Designing a nanobody against a Herbidospora anti-sigma factor antagonist

The chemical problem at this site was to cover an oily surface while accommodating the polar groups around it. The target, an anti-sigma factor antagonist from Herbidospora, presented a largely helical face where leucine, methionine and tryptophan lay among serines, acids and arginines. Burying nonpolar groups generally pays, whereas burying polar ones is costly unless they find partners.

The target sequence was: MKTRLHISSRREGGIGVLAPEGEIDAVTRSILAAALSEALAAPGTRLILDLSGVTFLDSGGLGTISDQHRAARENGGMLSVYGGDPRRTRVLWLTGMADWLPVHPDLTTALAAIRER

The starting nanobody was: EVQLQASGGGLVQAGGSLRLSCAASGSTFNLVITAWYRQSPGKERELVAKSLFSLTRYADSVKGRFTISNDAAKNTVDLQMNSLKPEDTAVYYCNANFIREGRYGVPKLDVWGQGTQVTVSS

A model of the two together, with the target as the first chain:
């Protein structure tokens, strides 16, 4: 049976990393929202959302990411995104989300950028 | 198929307020990227405000005075304009980029509304 969405977490040198695997859509986006909200709850939290395991991202999921980025910024923190495969997360790139929040082509770049602040 | 209808323009005294509204019609869409532009006589069209979901961006000349907002219940994008100045006089245009969801081939439709005149007298 295929798992629709699973979210793992880890730390990379003091930076939290959330890594969803599967599809982000109307059925699963609340799972993503809850995980992001929890991970970003503390003021000043810097977090990377690693989309490399995401096989599909809809516009509602992108809206969730946008909301959490704004909330993090207002709380003195930062949400940065490793965008994964553009063919599977196309809405991220088609909307020009990189012009609005930090979106990076790989984890190393995302880590470097978030450490610079 | 999809049309945007802008309204709310008019004549107002300096220091006054106006609220522009841009309504989408035709079909139900996820309205992802919305914007207001303006064009003054003899000048090129310039961005006034844009939004992507809850994220907003404003031209420096209107920051603190103008607010872009979405009304999901009315399916509209509004521009609240406060503390208006004569230099805000322009034709205001709304723009939306609609994105349809899919696994591949996520089409993007760029739609413009007709302009609405805003005139601010001293």
């Amino acid at each position: 049976m295929k798992t629709r969405l699973h979210i793992s977490s880890r730390r990379e040198g003091g930076i939290g990393v959330l890594a969803p695997e599967g599809e982000i859509d109307a059925v699963t986006r609340s799972i993503l929202a809850a995980a992001l909200s929890e991970a970003l709850a503390a003021p000043g939290t810097r977090l990377i959302l690693d989309l490399s395991g995401v096989t599909f991202l809809d516009s509602g999921g992108l809206g969730t990411i946008s909301d959490q980025h704004r909330a993090a910024r207002e709380n003195g923190g930062m949400l940065s995104v490793y965008g994964g495969d553009p063919r599977r997360t196309r809405v991220l790139w088609l909307t020009g989300m990189a012009d609005w929040l930090p979106v990076h082509p790989d984890l190393t770049t995302a880590l470097a950028a978030i450490r610079e602040r | 198929e999809v049309q945007l209808q802008a309204s709310g323009g008019g004549l107002v005294q300096a220091g006054g307020s106006l609220r522009l509204s841009c309504a989408a019609s035709g079909s139900t869409f996820n309205l992802v990227i919305t914007a207001w532009y303006r064009q003054s006589p003899g000048k090129e069209r310039e961005l006034v405000a844009k939004s992507l979901f809850s994220l907003t961006r404003y031209a420096d000349s209107v920051k603190g005075r103008f607010t872009i907002s979405n009304d999901a219940a009315k399916n509209t994008v509004d521009l609240q304009m406060n503390s208006l100045k004569p230099e805000d006089t322009a034709v205001y245009y709304c723009n939306a980029n609609f994105i349809r969801e899919g696994r591949y081939g996520v089409p993007k439709l760029d739609v413009w509304g007709q302009g609405t005149q805003v005139t601010v007298s001293s």

All structures and binding outcomes here were predicted by computer, and none was measured. Numbering ran sequentially along each chain, without an antibody scheme. Each candidate was made by mutating the working design, meaning the best binder so far.

Candidate 1. Gly102→Thr and Gly105→Asp replaced CDR3 glycines that grazed the target's Phe56 and Arg90, respectively. The pair rendered the binder stickier in the prediction and was carried forward. The new residues still only grazed those partners, so contacts did not explain the gain; replacing flexible glycines may have steadied the loop.

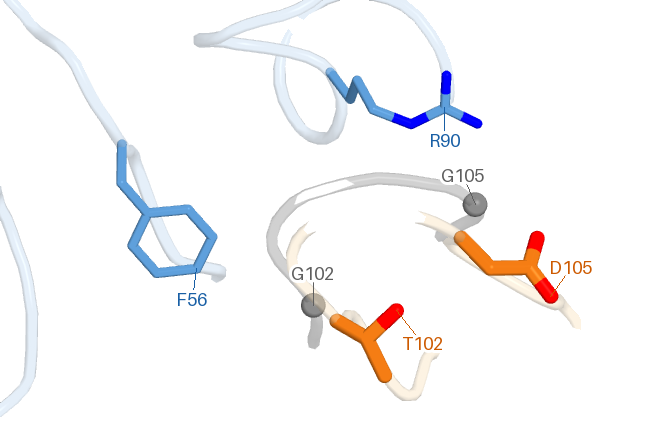
Gly102→Thr and Gly105→Asp near target Phe56 and Arg90, with old side chains gray, new ones orange and target residues blue. These views use one predicted model apiece and draw its polar contacts as dashes; the text follows the consensus of the predictions, so the two can differ.

Candidate 2. Phe53→Leu and Leu55→Arg in CDR2 came with Ile99→Phe in CDR3. Phe53 had rested on the target's Ser59, Leu62, Gly63, Ser66 and Met97, and Leu55 on its Ser66, Met97 and Trp100, while Ile99 brushed its Thr95. The result was a far looser predicted binder. No reliable binding arrangement emerged, perhaps because a ring was removed and a charge introduced over largely nonpolar surface.

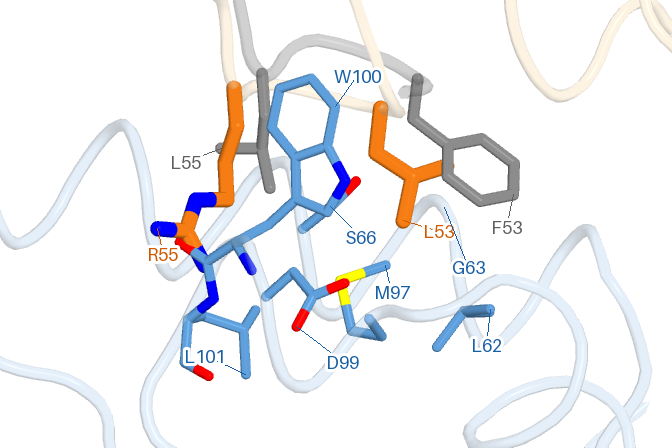
Leu55→Arg and Phe53→Leu, overlaid on the earlier pose, near target Leu62, Met97 and Trp100.

Candidate 3. Thr56→Met and Thr102→Met accompanied Arg103→Asn. The threonines had skimmed the target's Trp100 and Phe56, respectively, while Arg103 formed a salt bridge with its Glu23 and leaned on its Phe56. For predicted binding, the combination was very harmful. The binder could not be placed with confidence, and losing the charge pair was one plausible cause.

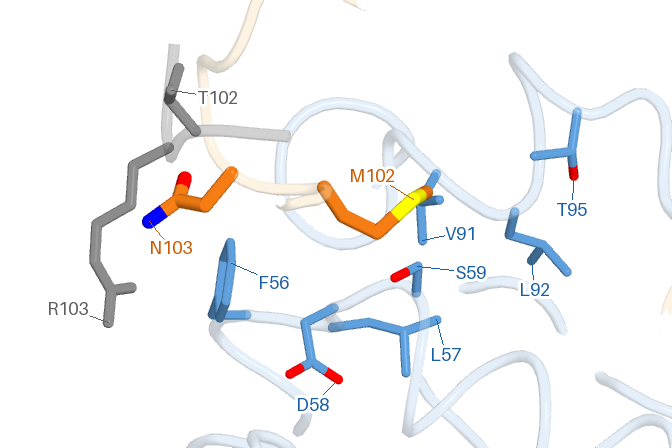
Arg103→Asn and Thr102→Met, overlaid on the earlier pose, near target Phe56, Asp58 and Val91.

Candidate 4. Ile33→Arg in CDR1 joined Lys50→Ser and Leu55→Trp in CDR2. Ile33 had touched the target's Thr95, Lys50 its Trp100, and Leu55 its Ser66, Met97 and Trp100. These mutations were expected to lower affinity sharply. Arg33 and Ser50 held no lasting contact, although the binder's Val32 reached target Thr95. Trp55 hydrogen-bonded to the target's Ser66 and lay against its His69, Arg70 and Trp100, which apparently could not repay the lost packing.

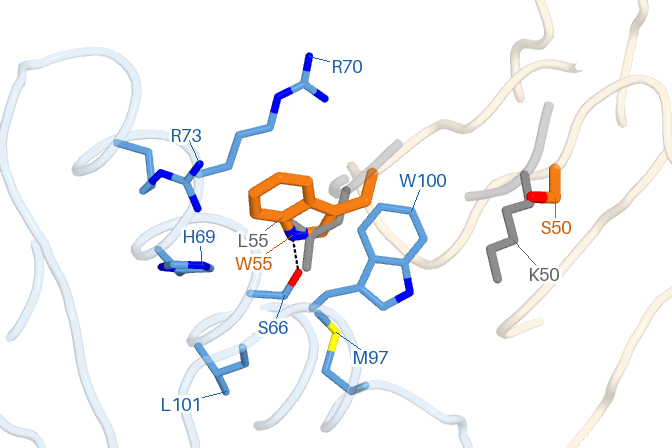
Leu55→Trp and Lys50→Ser near target Ser66, His69, Arg70 and Trp100.

Candidate 5. Arg57→Lys changed a CDR2 residue that hydrogen-bonded to the backbone of the target's Asp99 and rested on its Trp100. Predicted engagement was comparable to that of the working design, which stayed unchanged. Lysine kept both interactions, suggesting that either long, positive side chain could serve here.

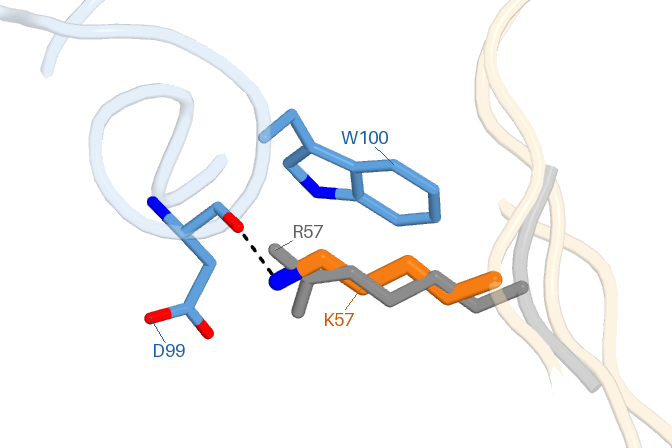
Arg57→Lys beside target Asp99 and Trp100.

Candidate 6. Tyr104→Glu and Val106→Phe altered CDR3, where Tyr104 had grazed the target's Arg90 and Val106 sat against its Arg90 and Leu94. As modelled, they left the binder no more or less sticky and were set aside. Glu104 made a backbone hydrogen bond to target Arg90, and Phe106 spread over the target's Phe56, Arg90, Val91 and Leu94. Broader contact brought no evident reward.

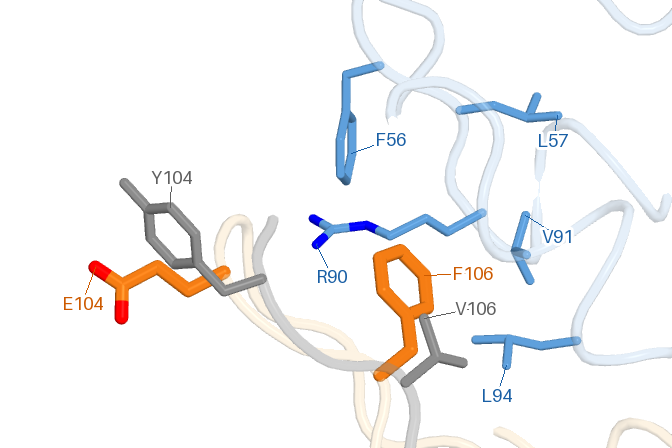
Val106→Phe and Tyr104→Glu near target Phe56, Arg90, Val91 and Leu94.

Candidate 7. Glu101→Gly removed a CDR3 side chain that lay against the target's Ser59 and like-charged Asp58, hydrogen-bonding to the serine's backbone and side chain. The result was a looser predicted binder. Glycine kept no stable contact, suggesting that those bonds and that packing had outweighed the repulsion between acids.

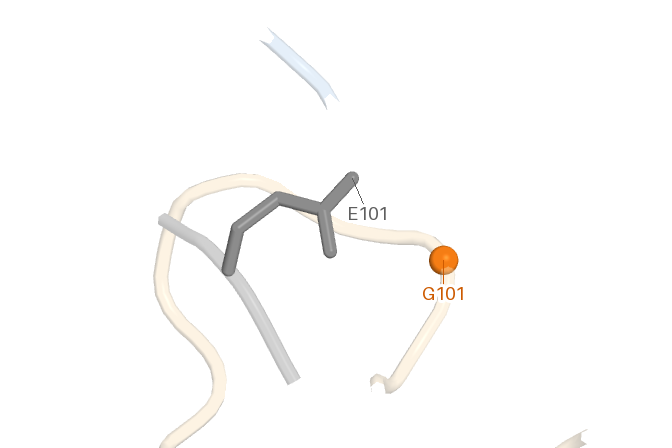
Glu101→Gly, with the old binder overlaid on the new pose and no target residue close enough to draw.

Candidate 8. Thr28→Ser was paired with Arg57→Lys. Thr28 in CDR1 had no regular partner, while Arg57 met the target's Asp99 backbone and Trp100. For predicted binding, the pair was inconsequential, and neither was kept. Ser28 remained unengaged and Lys57 preserved both contacts, which probably explained the tie.

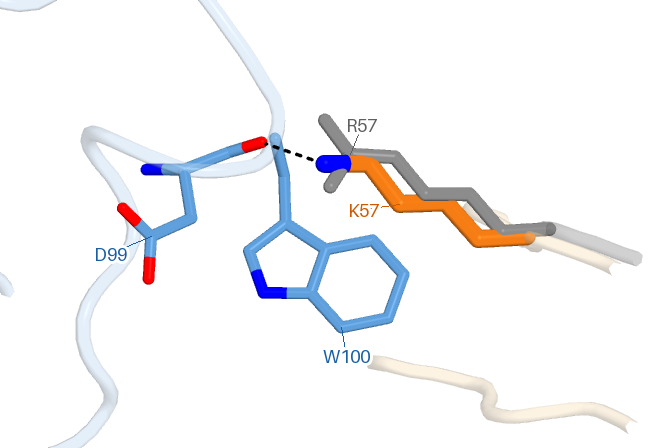
Arg57→Lys near target Asp99 and Trp100.

Candidate 9. Val106→Phe, now alone, replaced the valine lying against the target's Arg90 and Leu94. It was expected to leave affinity intact and was not adopted. The ring added the target's Val91, while the binder's Phe53 lost touch with target Ser59, so gain and loss may have cancelled.

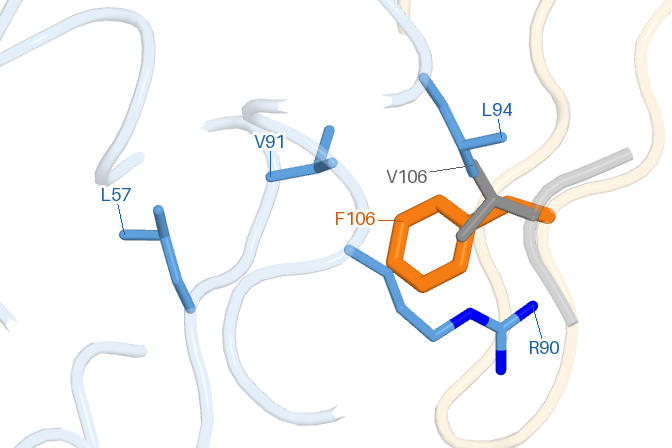
Val106→Phe near target Arg90, Val91 and Leu94.

Candidate 10. Phe29→Pro, Glu101→Asp and Asp110→Thr came together. Only Glu101 had engaged the target steadily, at its Asp58 and Ser59. Computed engagement was about the same, and the working design stood. Asp101 kept both hydrogen bonds to target Ser59, still close to the like charge, so a shorter acid seemed sufficient. Pro29 and Thr110 found no lasting partners.

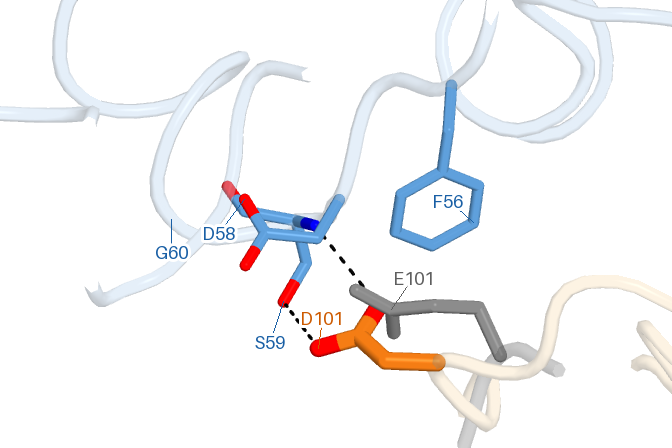
Glu101→Asp beside target Asp58 and Ser59.

Candidate 11. Asn30→Asp changed a CDR1 residue that brushed the target's Ser59, and Phe53→Pro replaced the ring covering its Ser59, Leu62, Gly63, Ser66 and Met97. Together they made the modelled binder far less sticky. No dependable pose remained. Proline has little reach and restricts the backbone, making it the likelier cause, though the added acid could have contributed.

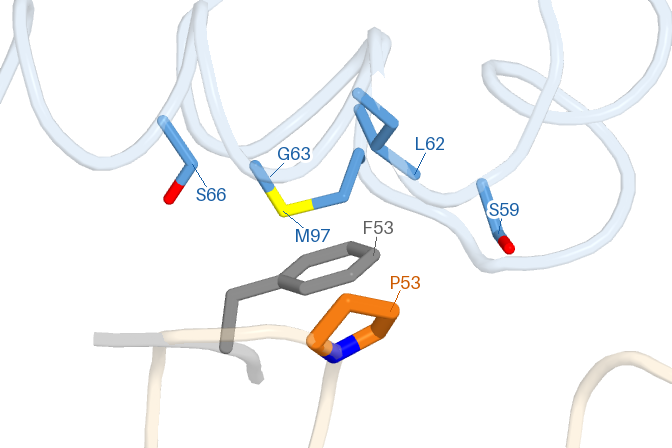
Phe53→Pro near target Leu62, Gly63, Ser66 and Met97.

Candidate 12. Lys50→Asp, Ile99→Tyr and Val106→Leu were evaluated together. Lys50 had rested on the target's Trp100, Ile99 had grazed its Thr95, and Val106 had met its Arg90 and Leu94. The result was a tighter predicted binder, which became the working design. Asp50 still touched target Trp100, Tyr99 skimmed target Leu94 and Thr95, and Leu106 settled on target Val91 and Leu94. The binder's Tyr104 gained a backbone hydrogen bond to target Arg90, while its Phe53 lost target Ser59. Leucine may have suited that aliphatic patch, but no single mutation could be credited.

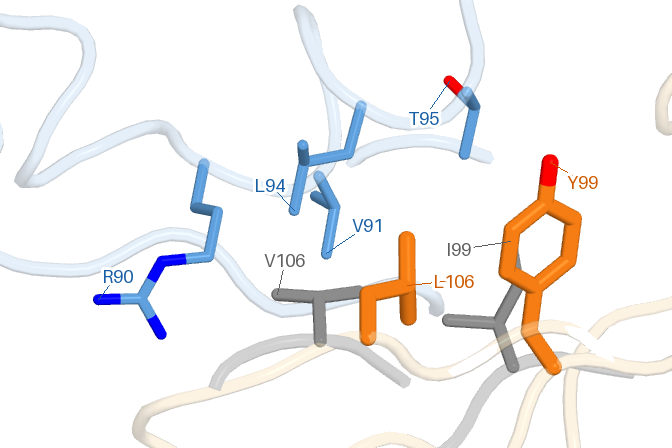
Val106→Leu and Ile99→Tyr near target Arg90, Val91, Leu94 and Thr95.

Candidate 13. Leu52→Ile came with Tyr99→Ile and Glu101→Asp. Leu52 in CDR2 had lain on the target's Met97 and Trp100, Tyr99 had skimmed its Leu94 and Thr95, and Glu101 had bonded to its Ser59. The set made no real difference to predicted binding and was dropped. Ile52 added target Thr95, Ile99 grazed it, and Asp101 kept the serine bonds near the target's like-charged Asp58. Elsewhere in the binder, Phe53 regained target Ser59, Tyr104 lost its backbone bond, and Arg103 formed a salt bridge with target Asp25 while nearing target Arg4. These shifts plausibly balanced out.

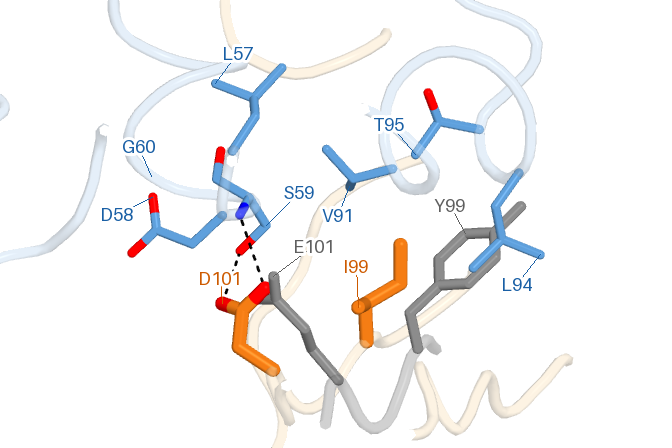
Glu101→Asp and Tyr99→Ile near target Asp58, Ser59, Leu94 and Thr95.

Candidate 14. Ile33→Met accompanied Ser54→Tyr. Ile33 by now only brushed the target's Thr95, while Ser54 in CDR2 hydrogen-bonded to its Asp67 and Arg70. The pair was expected to lower affinity. Met33 grazed target Thr95 and Trp100. Tyr54 lay on the target's Ser66 and Arg70 and bonded instead to its His69 and the Arg70 backbone. The binder's Leu55 lost target Ser66 and its Arg57 lost the bond to target Asp99, suggesting that the bulky ring displaced the loop.

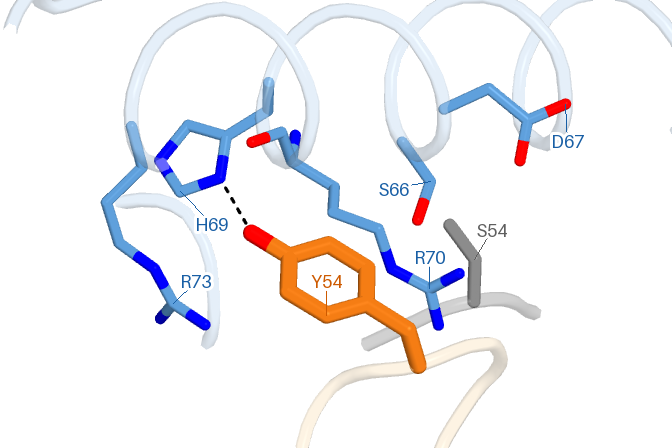
Ser54→Tyr near target Ser66, Asp67, His69 and Arg70.

Candidate 15. Phe53→Arg, Ser54→Asp and Leu55→Ile rewrote a stretch of CDR2. Phe53 and Leu55 had covered surface around the target's Ser66 and Met97, with Ser54 bonded to its Asp67 and Arg70. Predicted engagement was greatly reduced. No trustworthy complex emerged, possibly because arginine faced an oily patch and aspartate faced another acid.

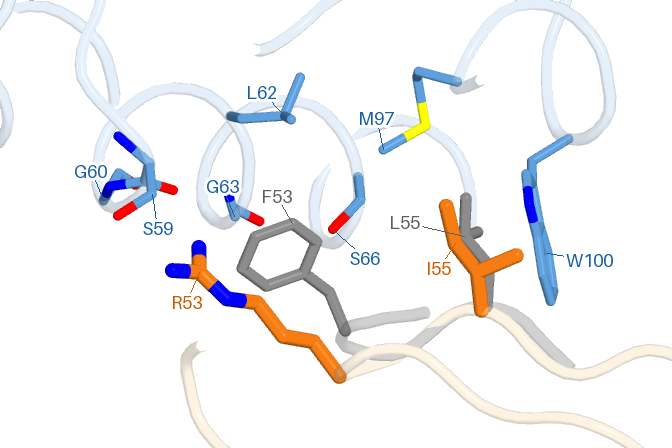
Leu55→Ile and Phe53→Arg, overlaid on the earlier pose, near target Leu62, Met97 and Trp100.

Candidate 16. Phe53→Leu, Arg57→Val and Glu101→Leu spanned two loops. Phe53 had covered the target's Leu62, Gly63, Ser66 and Met97, Arg57 had met its Asp99 and Trp100, and Glu101 its Asp58 and Ser59. The mutations rendered the binder far less sticky in the prediction. Its placement became uncertain, perhaps because aromatic packing and hydrogen-bonding groups disappeared together.

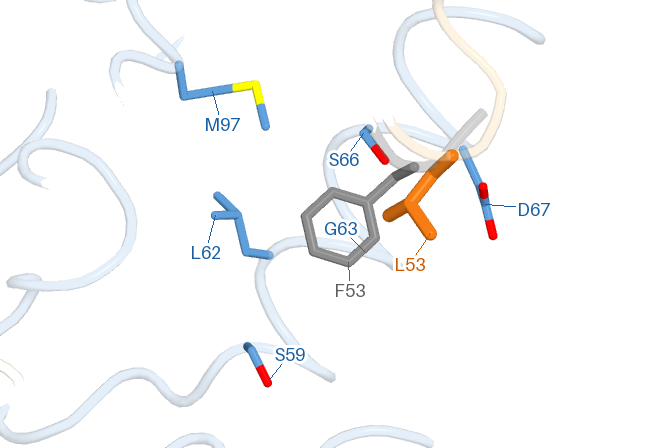
Phe53→Leu, overlaid on the earlier pose, near target Leu62, Gly63, Ser66 and Met97.

Candidate 17. Arg57→Lys was tried on the updated working design, where the arginine still bonded to the target's Asp99 backbone and lay on its Trp100. The result was a tighter predicted binder, and the mutation was kept. Lys57 retained the tryptophan contact without the hydrogen bond, and the binder's Tyr99 settled onto target Thr95. Having been neutral twice before, lysine seemed to owe its benefit to the changed surroundings, possibly the binder's new Asp50 or Tyr99.

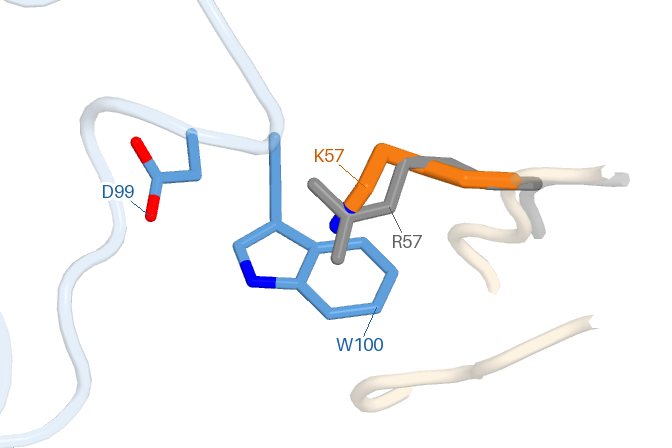
Arg57→Lys with target Asp99 and Trp100.

Candidate 18. Glu101→Val and Tyr104→Glu replaced residues that hydrogen-bonded to the target's Ser59 and Arg90, respectively. For predicted binding, they were very harmful. Val101 touched target Ser59 and Val91 without bonding, and Glu104 merely grazed target Arg90. The binder's Asn30 gained a backbone bond to target Ser59, but its Phe53 lost target Met97. Losing the acid at binder position 101 was the likelier cause, since glycine there had also hurt and Glu104 had been tolerated in candidate 6.

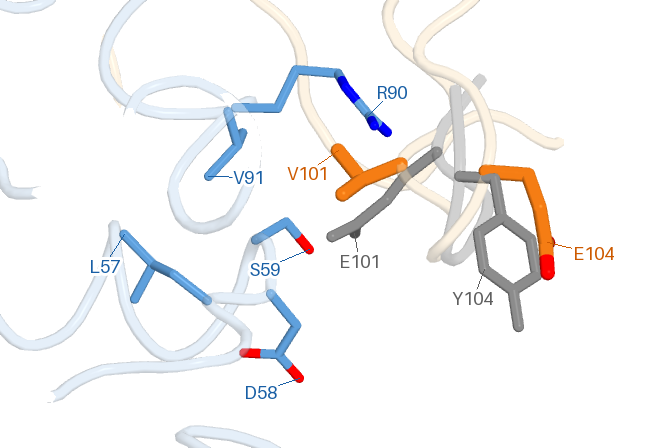
Glu101→Val and Tyr104→Glu near target Asp58, Ser59, Arg90 and Val91.

Candidate 19. Leu106→Phe enlarged the residue resting on the target's Val91 and Leu94. It was expected to lower affinity greatly. The ring added target Thr95, but the binder's Tyr99 lost that contact, and its Arg103 lost both target Glu23 and Phe56. Phenylalanine had been tolerated in place of valine earlier, so its bulk probably disturbed CDR3 only in this newer setting, perhaps by competing with the tyrosine.

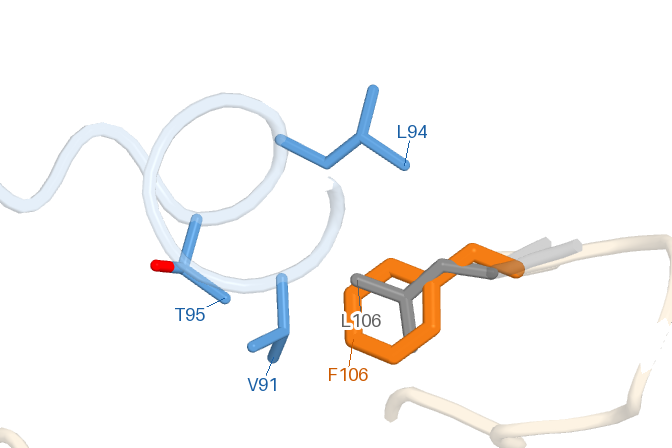
Leu106→Phe near target Val91, Leu94 and Thr95.

The best design overall was candidate 17: EVQLQASGGGLVQAGGSLRLSCAASGSTFNLVITAWYRQSPGKERELVADSLFSLTKYADSVKGRFTISNDAAKNTVDLQMNSLKPEDTAVYYCNANFYRETRYDLPKLDVWGQGTQVTVSS

It carried Lys50→Asp, Arg57→Lys, Ile99→Tyr, Gly102→Thr, Gly105→Asp and Val106→Leu. Its interface was modelled with confidence, and its predicted binding was far better than that of the starting nanobody.

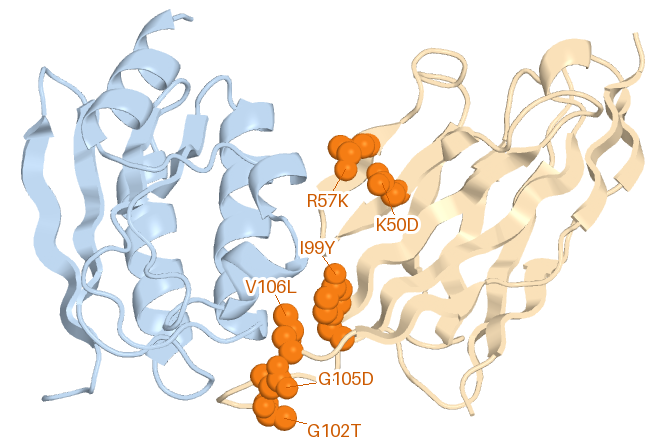
The final complex, with the target pale blue, the binder pale orange and side chains that differed from the start as orange spheres.

What, then, did this target want? In CDR2, the predictions favored an aromatic Phe53 over the target's Leu62, Gly63 and Met97, aliphatic residues at 52 and 55 around its Trp100, and a small, polar Ser54 toward its Asp67. In CDR3, they favored an acid at 101 bonding to the target's Ser59, Arg103 pairing with its Glu23, and leucine at 106 on its Val91 and Leu94. Support for the binder's 52 through 55 and 103 came only from contacts and combined mutations. Its Thr102 and Asp105 helped as a pair, its Asp50, Tyr99 and Leu106 as a trio, and its Lys57 only afterward.

The predictions disfavored every candidate that replaced the binder's Phe53, Ser54, Leu55 or Arg103 or removed its acid at 101, and they disfavored a bulky ring at 106 in the final setting. Larger side chains often touched more of the target, but brought no predicted gain when established contacts were lost along the way.